Shaping a Minibinder for a Bacterial Sulfotransferase Domain

The binder covers an arginine-rich surface of helices and loops on its target, a sulfotransferase domain-containing protein from Pseudomonadota. It has 92 residues and meets this surface mainly with its first two helices and the loop between them. Every structure and binding outcome here is computed rather than measured.

Target sequence: MTPGGSAGAGKRVDFVIGGAQKCGTTALATVLQEHPGVAVAAGKEAHWFDNDRRYAEGVPDPARYHALFGDPSEPRLWCDATPTYWWWPPAPARIRDYNPGMKWIVLLRDPVARAYSHWNMERTRGRETLGFREALAAEDGRMRNATMHEARAYTYLSRGFYARQLERLWSVFPRDRTLVLRSDRLRAEFPDTVREVVGFLGLPPMDVPDAPPENTGSYEQPLAAADRADIVRVYESDVRALERMLGWNLSEWLR

Starting binder: MDKKKQDKSIAEGVGVLMQDFDGVDLNKPEERKAFKKALLEFAINLKKLFGVDTEELFKRMDKFLLKQAKFYGIDVDLVKEVYEEAKKEYLK

Co-folded model of the target and the binder:
């Protein structure tokens, strides 16, 4: 038995792709899984740190979680690609307590487009029967007494307030442990963006496909311009705060 | 929607439902109630989306639900009990 406890403890997850849902986290996890120095959790999204049920009686034994990553003696970085983590309020602190050195990757997309994509996904999964505007209007009511199941399914609008989520993340982890990227850059400049991620992780270069995996999900109609305009106004102050936090120009998200 | 696409939607929906209930203890009344509510709501939603008879939907859900219960280590006999309760409540 090794003295020193957590300082000399066994292998832990090295980085999370911890947000945002519907912002390209699957495409990134899929390409990183091809890196010989990376092991992505079986099933991609482990949902460990956002499972309040498993935390109900204290910090759970991580053995079940660690089993998702294969042989701990191999010199691989372990990756958990669960995009709810930065959004679910207790999860960042749970991750800090688990591994204070955890690296975070966060992908950000036009928050109206994110909400619409989220709604379409829940319709495809058979969980949402309301129209888009009705579902957004119902969100507050659904959340008042939400189970974890309902909170994960129906938070279309609230997940798009990125500045708030980043403030929470940075209150728990240093900024140099976080890499925040635009989803449209990942799509448009896939090899260069993946190389930046690999460099952030301290890994050797890898061969990167010219384009990300194609999304094969079903989509209903395009979002109506009038609906977009209304929702953009809801996000305006958060997007402006995000611009200041990141030094980005996000004017196209507000049109 | 053809039956193959419907079954894919059912399988994906059951998959995320069971993932959301990972670690559930169906001997606890509050957790059992939440799980039953989620199953019933899912069946109601599938009827709205697919227009299929509820009894047929429960039959088509069955294989996916029990497979996922085994995967997450949730007591299969208790899942069957709650599933049958939800089915009875809805068919009434």

Each step makes several substitutions in the running best, which at first is the starting binder.

Step 1. With lysine 28 to methionine, phenylalanine 42 to isoleucine and leucine 49 to isoleucine, the predicted interaction is essentially unaffected. Position 42 trades target Gly126 for Arg127, Ile49 loses the leucine's packing, and position 28 stays clear. New contacts elsewhere, including binder Ala38 against target His149, may compensate. The starting binder is retained.

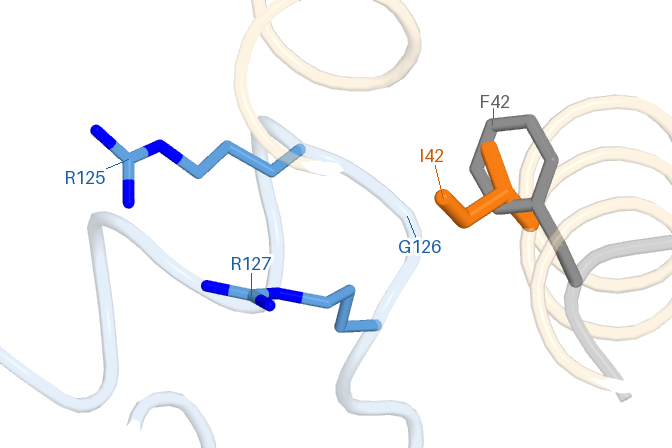
Phenylalanine 42 to isoleucine near target Arg125, Gly126 and Arg127, with the old side chain gray, the new orange and the target blue. Each close-up shows one of several predicted models, with close polar atoms joined by dashes; only those that persist from model to model count as bonds in the text.

Step 2. Next to the running best, a variant with serine 9 to tyrosine, glycine 13 to alanine, glutamine 19 to glutamate and aspartate 20 to glutamate is predicted to bind far worse. It cannot be placed reliably on the target. The original Asp20 forms salt bridges with target Arg127 and Arg152 and hydrogen-bonds to His149, an arrangement that a longer acid may not fit.

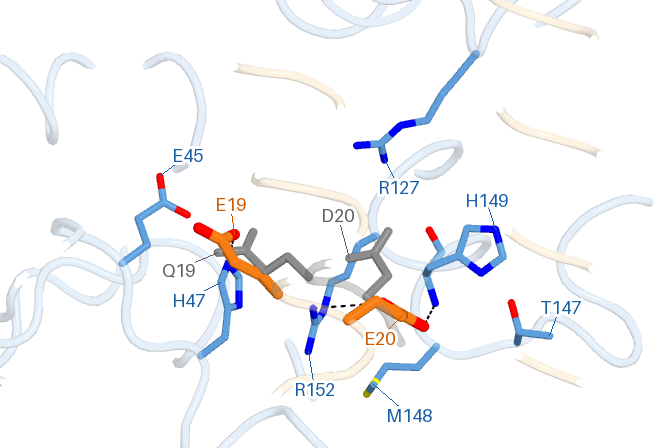
Aspartate 20 and glutamine 19 to glutamate, near target His47, Arg127, His149 and Arg152.

Step 3. Against the target, a variant with glutamate 12 to methionine, glutamate 41 to aspartate, phenylalanine 42 to leucine and leucine 46 to histidine is predicted to perform better than the running best. Met12 lies against target Thr124 and Arg125, and His46 against Gly126, where their predecessors only brushed the surface. Leu42 preserves contact with target Gly126, while the shorter Asp41 no longer sits close to target Glu150. Closer packing and less charge repulsion may both help. All four substitutions are carried forward.

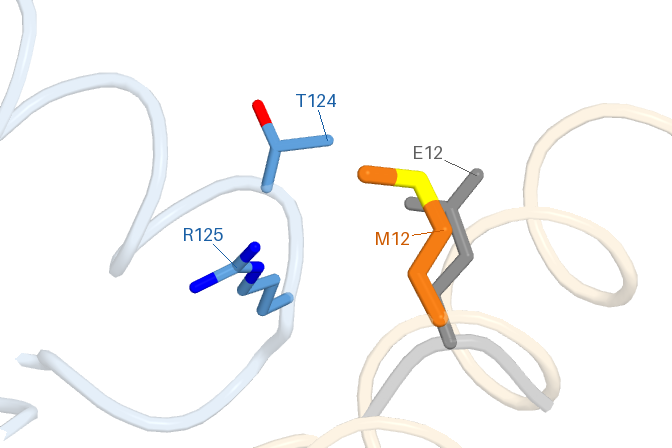
Glutamate 12 to methionine beside target Thr124 and Arg125.

Step 4. For lysine 5 to alanine, glutamine 19 to serine, aspartate 20 to glutamate and leucine 49 to lysine, the computed outcome is strongly negative. The binder sits differently: Glu20 rests on target Met121 without the former salt bridges, and Lys49 loses hold of the target. Ser19 hydrogen-bonds to target Glu45 and His47, apparently too little to compensate.

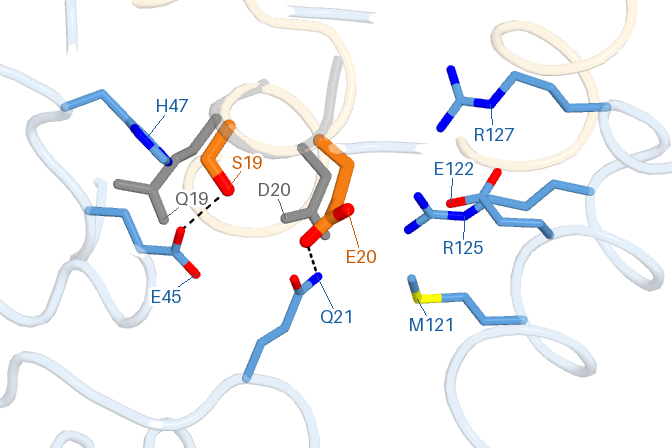
Aspartate 20 to glutamate and glutamine 19 to serine near target Glu45, His47 and Met121, with the old binder laid onto the new pose.

Step 5. Carrying serine 9 to asparagine, alanine 34 to glutamate and phenylalanine 50 to serine, the binder is expected to bind more readily. Asn9 packs against target Thr124 instead of hydrogen-bonding to its backbone, Glu34 reaches target Thr147, and Ser50 gives up only a glancing contact. Binder His46 gains a hydrogen bond to the backbone of target Arg125, though binder Lys37 loses its salt bridge to Glu150. The second helix may settle more favourably, but no single substitution can be credited. This becomes the running best.

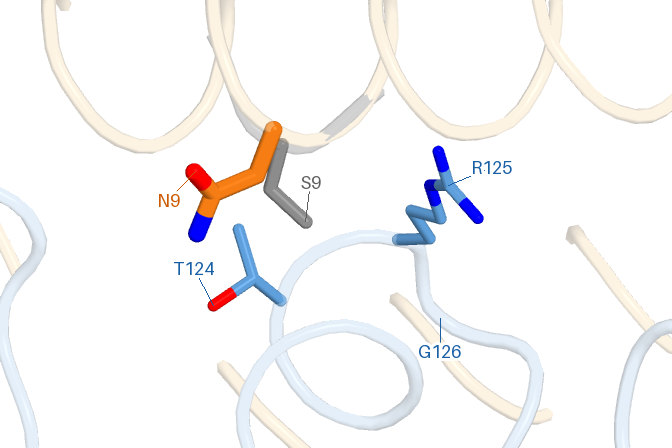
Serine 9 to asparagine beside target Thr124, Arg125 and Gly126.

Step 6. After aspartate 20 to leucine, lysine 48 to aspartate and leucine 49 to phenylalanine, the binder shows a large loss in predicted affinity. No dependable pose emerges. Leucine is close to aspartate in size but cannot pair with target Arg127 and Arg152, suggesting that shape alone is insufficient.

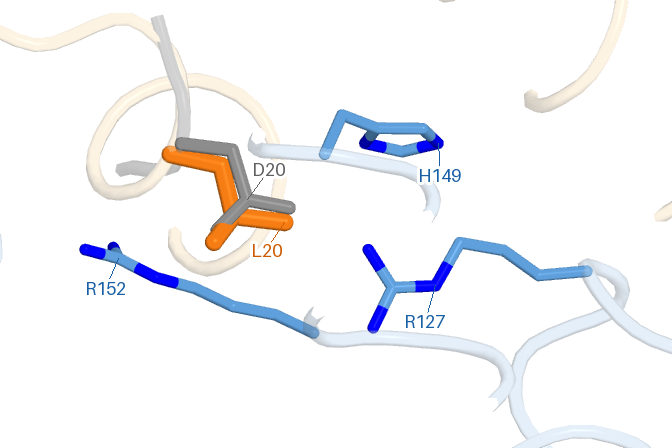
Aspartate 20 to leucine near target Arg127, His149 and Arg152.

Step 7. With aspartate 20 to methionine, aspartate 22 to glutamine and valine 24 to proline, the modelled interaction is strongly disfavoured. The binder's placement is uncertain. Its loop residue Asp22 normally pairs with target Arg54 and Arg64, so neutralizing both aspartates probably removes much of the attraction to this positive surface.

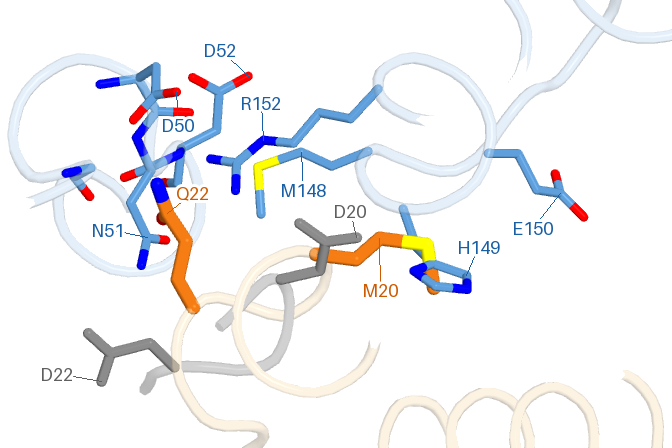
Aspartate 22 to glutamine and aspartate 20 to methionine, laid onto the earlier pose near target Asn51, His149 and Arg152.

Step 8. Next to the running best, a variant with lysine 5 to leucine, glutamate 31 to aspartate and histidine 46 to tyrosine is predicted to bind worse. Tyr46 keeps the histidine's contacts and adds a hydrogen bond to the backbone of target Thr124. Leu5 stays clear, and Asp31 loses only a faint contact with target Arg53. The contacts do not explain the decline.

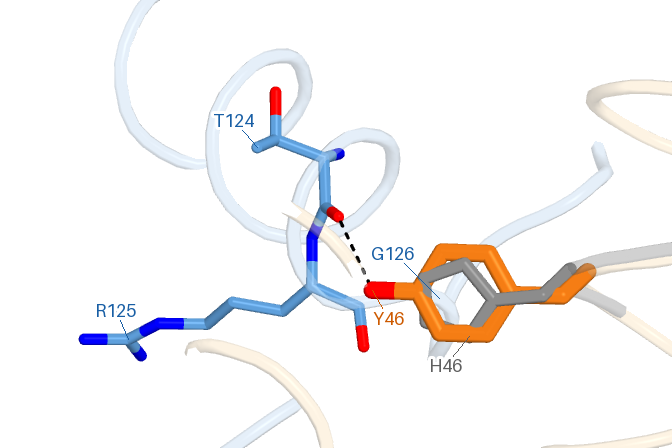
Histidine 46 to tyrosine beside target Thr124, Arg125 and Gly126.

Step 9. Against the target, a variant with asparagine 9 to tyrosine, aspartate 20 to glutamine, phenylalanine 21 to tyrosine and glutamate 34 to arginine is predicted to perform far worse. It finds no convincing placement. Removing two acids and adding an arginine plausibly works against a surface that is already positive.

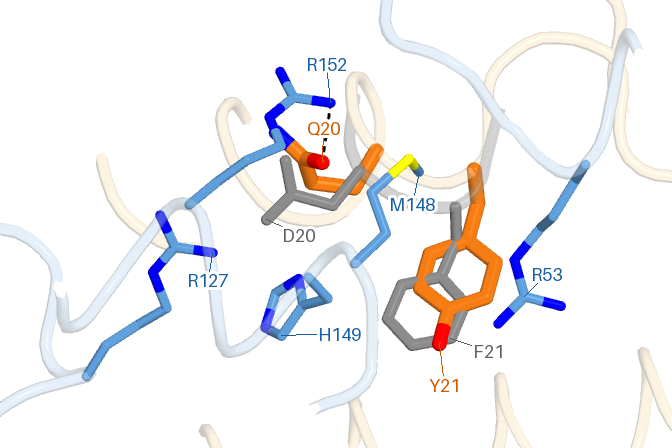
Aspartate 20 to glutamine and phenylalanine 21 to tyrosine near target Arg53, Arg127, His149 and Arg152.

Step 10. For asparagine 9 to tyrosine, glutamate 31 to glutamine and leucine 49 to tryptophan, the computed outcome is strongly negative. Leu49 fits against target Arg123 and Thr129, whereas Trp49 merely grazes Thr124. Tyr9 still meets target Thr124, but binder Met12 loses that contact and binder Lys48 leaves Thr129. Either bulky ring may disturb the fit.

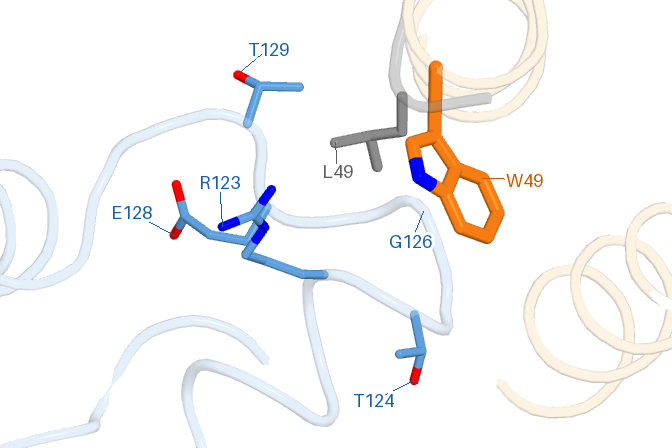
Leucine 49 to tryptophan near target Arg123, Thr124 and Thr129.

Step 11. Carrying aspartate 20 to threonine, glutamate 31 to tryptophan and lysine 48 to histidine, the binder is expected to bind less readily. Thr20 keeps the backbone hydrogen bond to target Arg53 and still touches His149, but the salt bridges disappear. His48 stays on target Thr129, and new packing of Trp31 against target Arg53 may soften the loss.

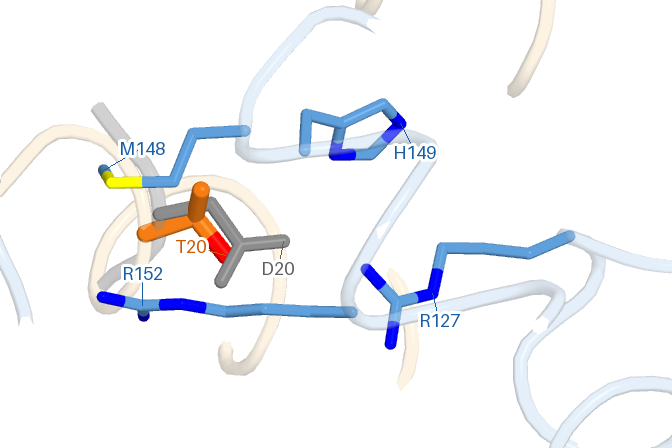
Aspartate 20 to threonine near target Arg127, His149 and Arg152.

Step 12. After glutamine 19 to glutamate, aspartate 22 to glutamate, histidine 46 to methionine and tyrosine 72 to leucine, the binder shows a loss in predicted affinity. Glu22 retains the salt bridges but loses the backbone hydrogen bond to target Arg53. Glu19 and Met46 also forfeit hydrogen bonds, to target His47 and Arg125 respectively, so the cost may be shared.

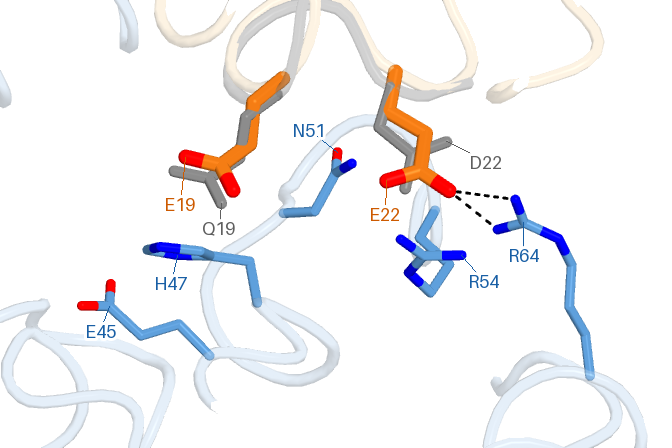
Aspartate 22 and glutamine 19 to glutamate near target His47, Asn51, Arg54 and Arg64.

Step 13. With aspartate 22 to glutamate, lysine 48 to aspartate and leucine 49 to alanine, the modelled interaction is disfavoured. Glu22 again loses the backbone bond to target Arg53, suggesting that its extra length shifts the binder's loop. Asp48 and Ala49 also let go of target Thr129, and Ala49 of Arg123.

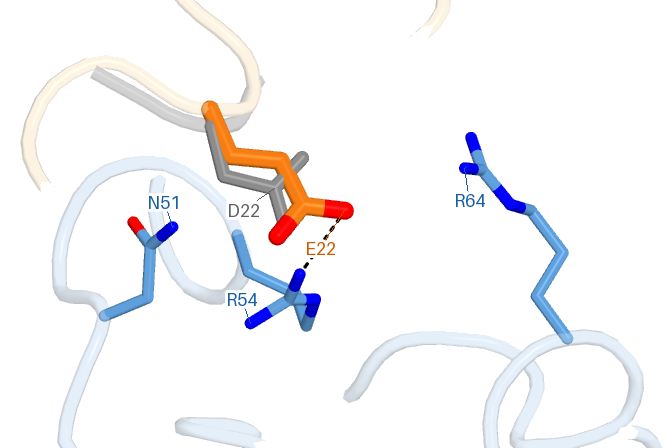
Aspartate 22 to glutamate beside target Asn51, Arg54 and Arg64.

Step 14. Next to the running best, a variant with aspartate 20 to histidine, alanine 38 to asparagine and leucine 42 to alanine is predicted to bind far worse. His20 leans on target Met148 and His149 without salt bridges, while binder Leu17 and Phe21 lose their packing against His149. Ala42 seems too short to reach target Gly126.

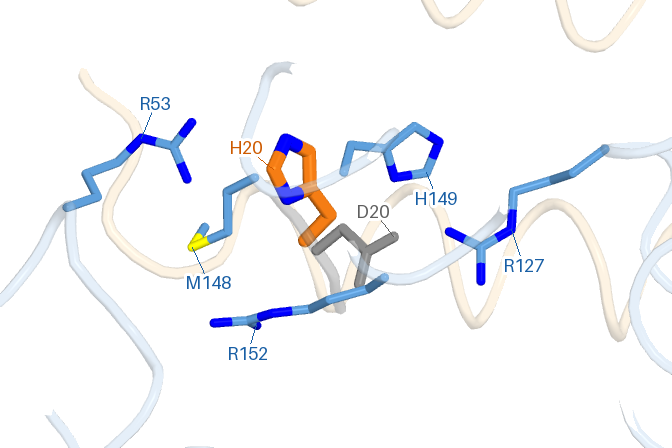
Aspartate 20 to histidine near target Arg127, Met148, His149 and Arg152.

Step 15. Against the target, a variant with valine 16 to alanine, glutamate 56 to leucine and phenylalanine 64 to tyrosine is predicted to perform on par with the running best. Ala16 keeps target Arg125 but loses Arg127, a contact that appears dispensable. The other substitutions lie in the third helix, off the interface. None is kept.

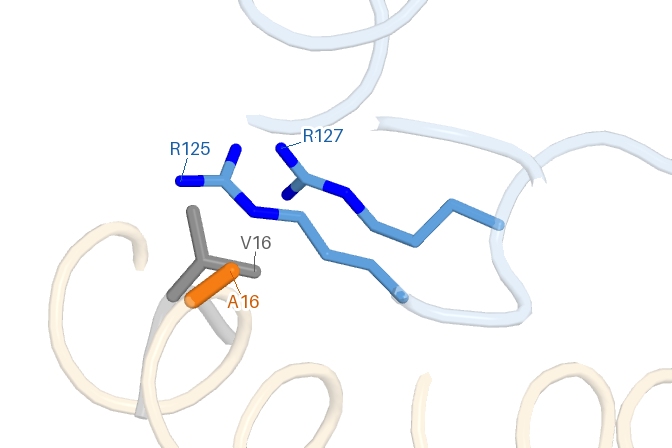
Valine 16 to alanine beside target Arg125 and Arg127.

Step 16. For phenylalanine 21 to methionine, glutamate 31 to leucine and tyrosine 72 to alanine, the computed outcome is negative. Met21 only skims target His149, which an aromatic ring probably covers better. Leu31 gains packing against target Arg53, but binder Asp22 loses its backbone bond to that residue.

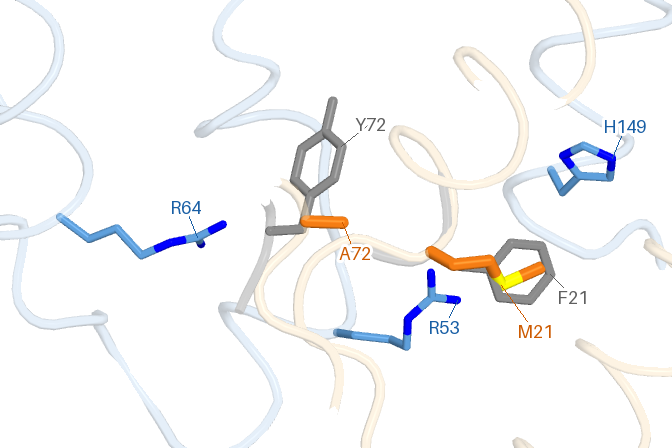
Phenylalanine 21 to methionine and tyrosine 72 to alanine near target Arg53, Arg64 and His149.

Step 17. After leucine 17 to lysine, aspartate 20 to tryptophan and glutamate 31 to phenylalanine, the binder shows a large loss in predicted affinity. No reliable complex is obtained. Tryptophan likely crowds the aspartate's site, while lysine brings positive charge where leucine rested on target His149.

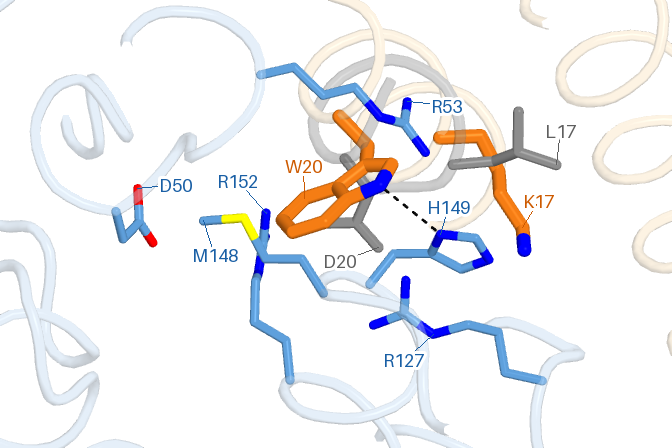
Aspartate 20 to tryptophan and leucine 17 to lysine near target Arg127, His149 and Arg152.

The best design overall comes from step 5 and includes the substitutions of step 3. It is predicted to bind better than the starting binder, with a confidently modelled interface.

Final binder: MDKKKQDKNIAMGVGVLMQDFDGVDLNKPEERKEFKKALLDLAINHKKLSGVDTEELFKRMDKFLLKQAKFYGIDVDLVKEVYEEAKKEYLK

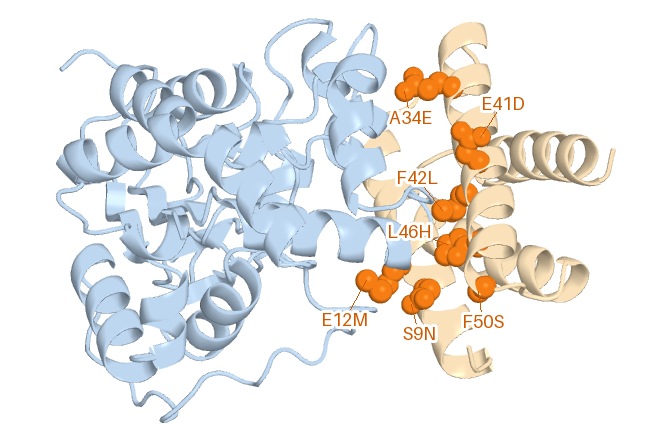
The final complex, with the target pale blue, the binder pale orange and side chains that differ from the start as orange spheres.

The predictions favour short acids at binder positions 20 and 22. Asp20 engages target Arg127, Arg152 and His149, while Asp22 pairs with Arg54 and Arg64 and makes backbone bonds to Asn51 and Arg53. Every variant replacing either fares worse, even with glutamate, although each also carries other substitutions. Nearby, the favoured design sets hydrophobic Leu17 and Phe21 against target His149 and hydrogen-bonds Gln19 to target His47.

Along target Arg123 to Thr129, the predictions favour moderately sized side chains that pack closely or bond to the backbone: binder Asn9, Met12, Leu42, Asn45, His46, Lys48 and Leu49. Binder Glu34, Asp41 and Ser50 accompany the gains, with individual contributions unresolved. The changes to avoid, on these predictions, are neutralizing or lengthening the two aspartates, adding positive charge opposite the arginines, and placing large aromatic rings at binder positions 9 and 49.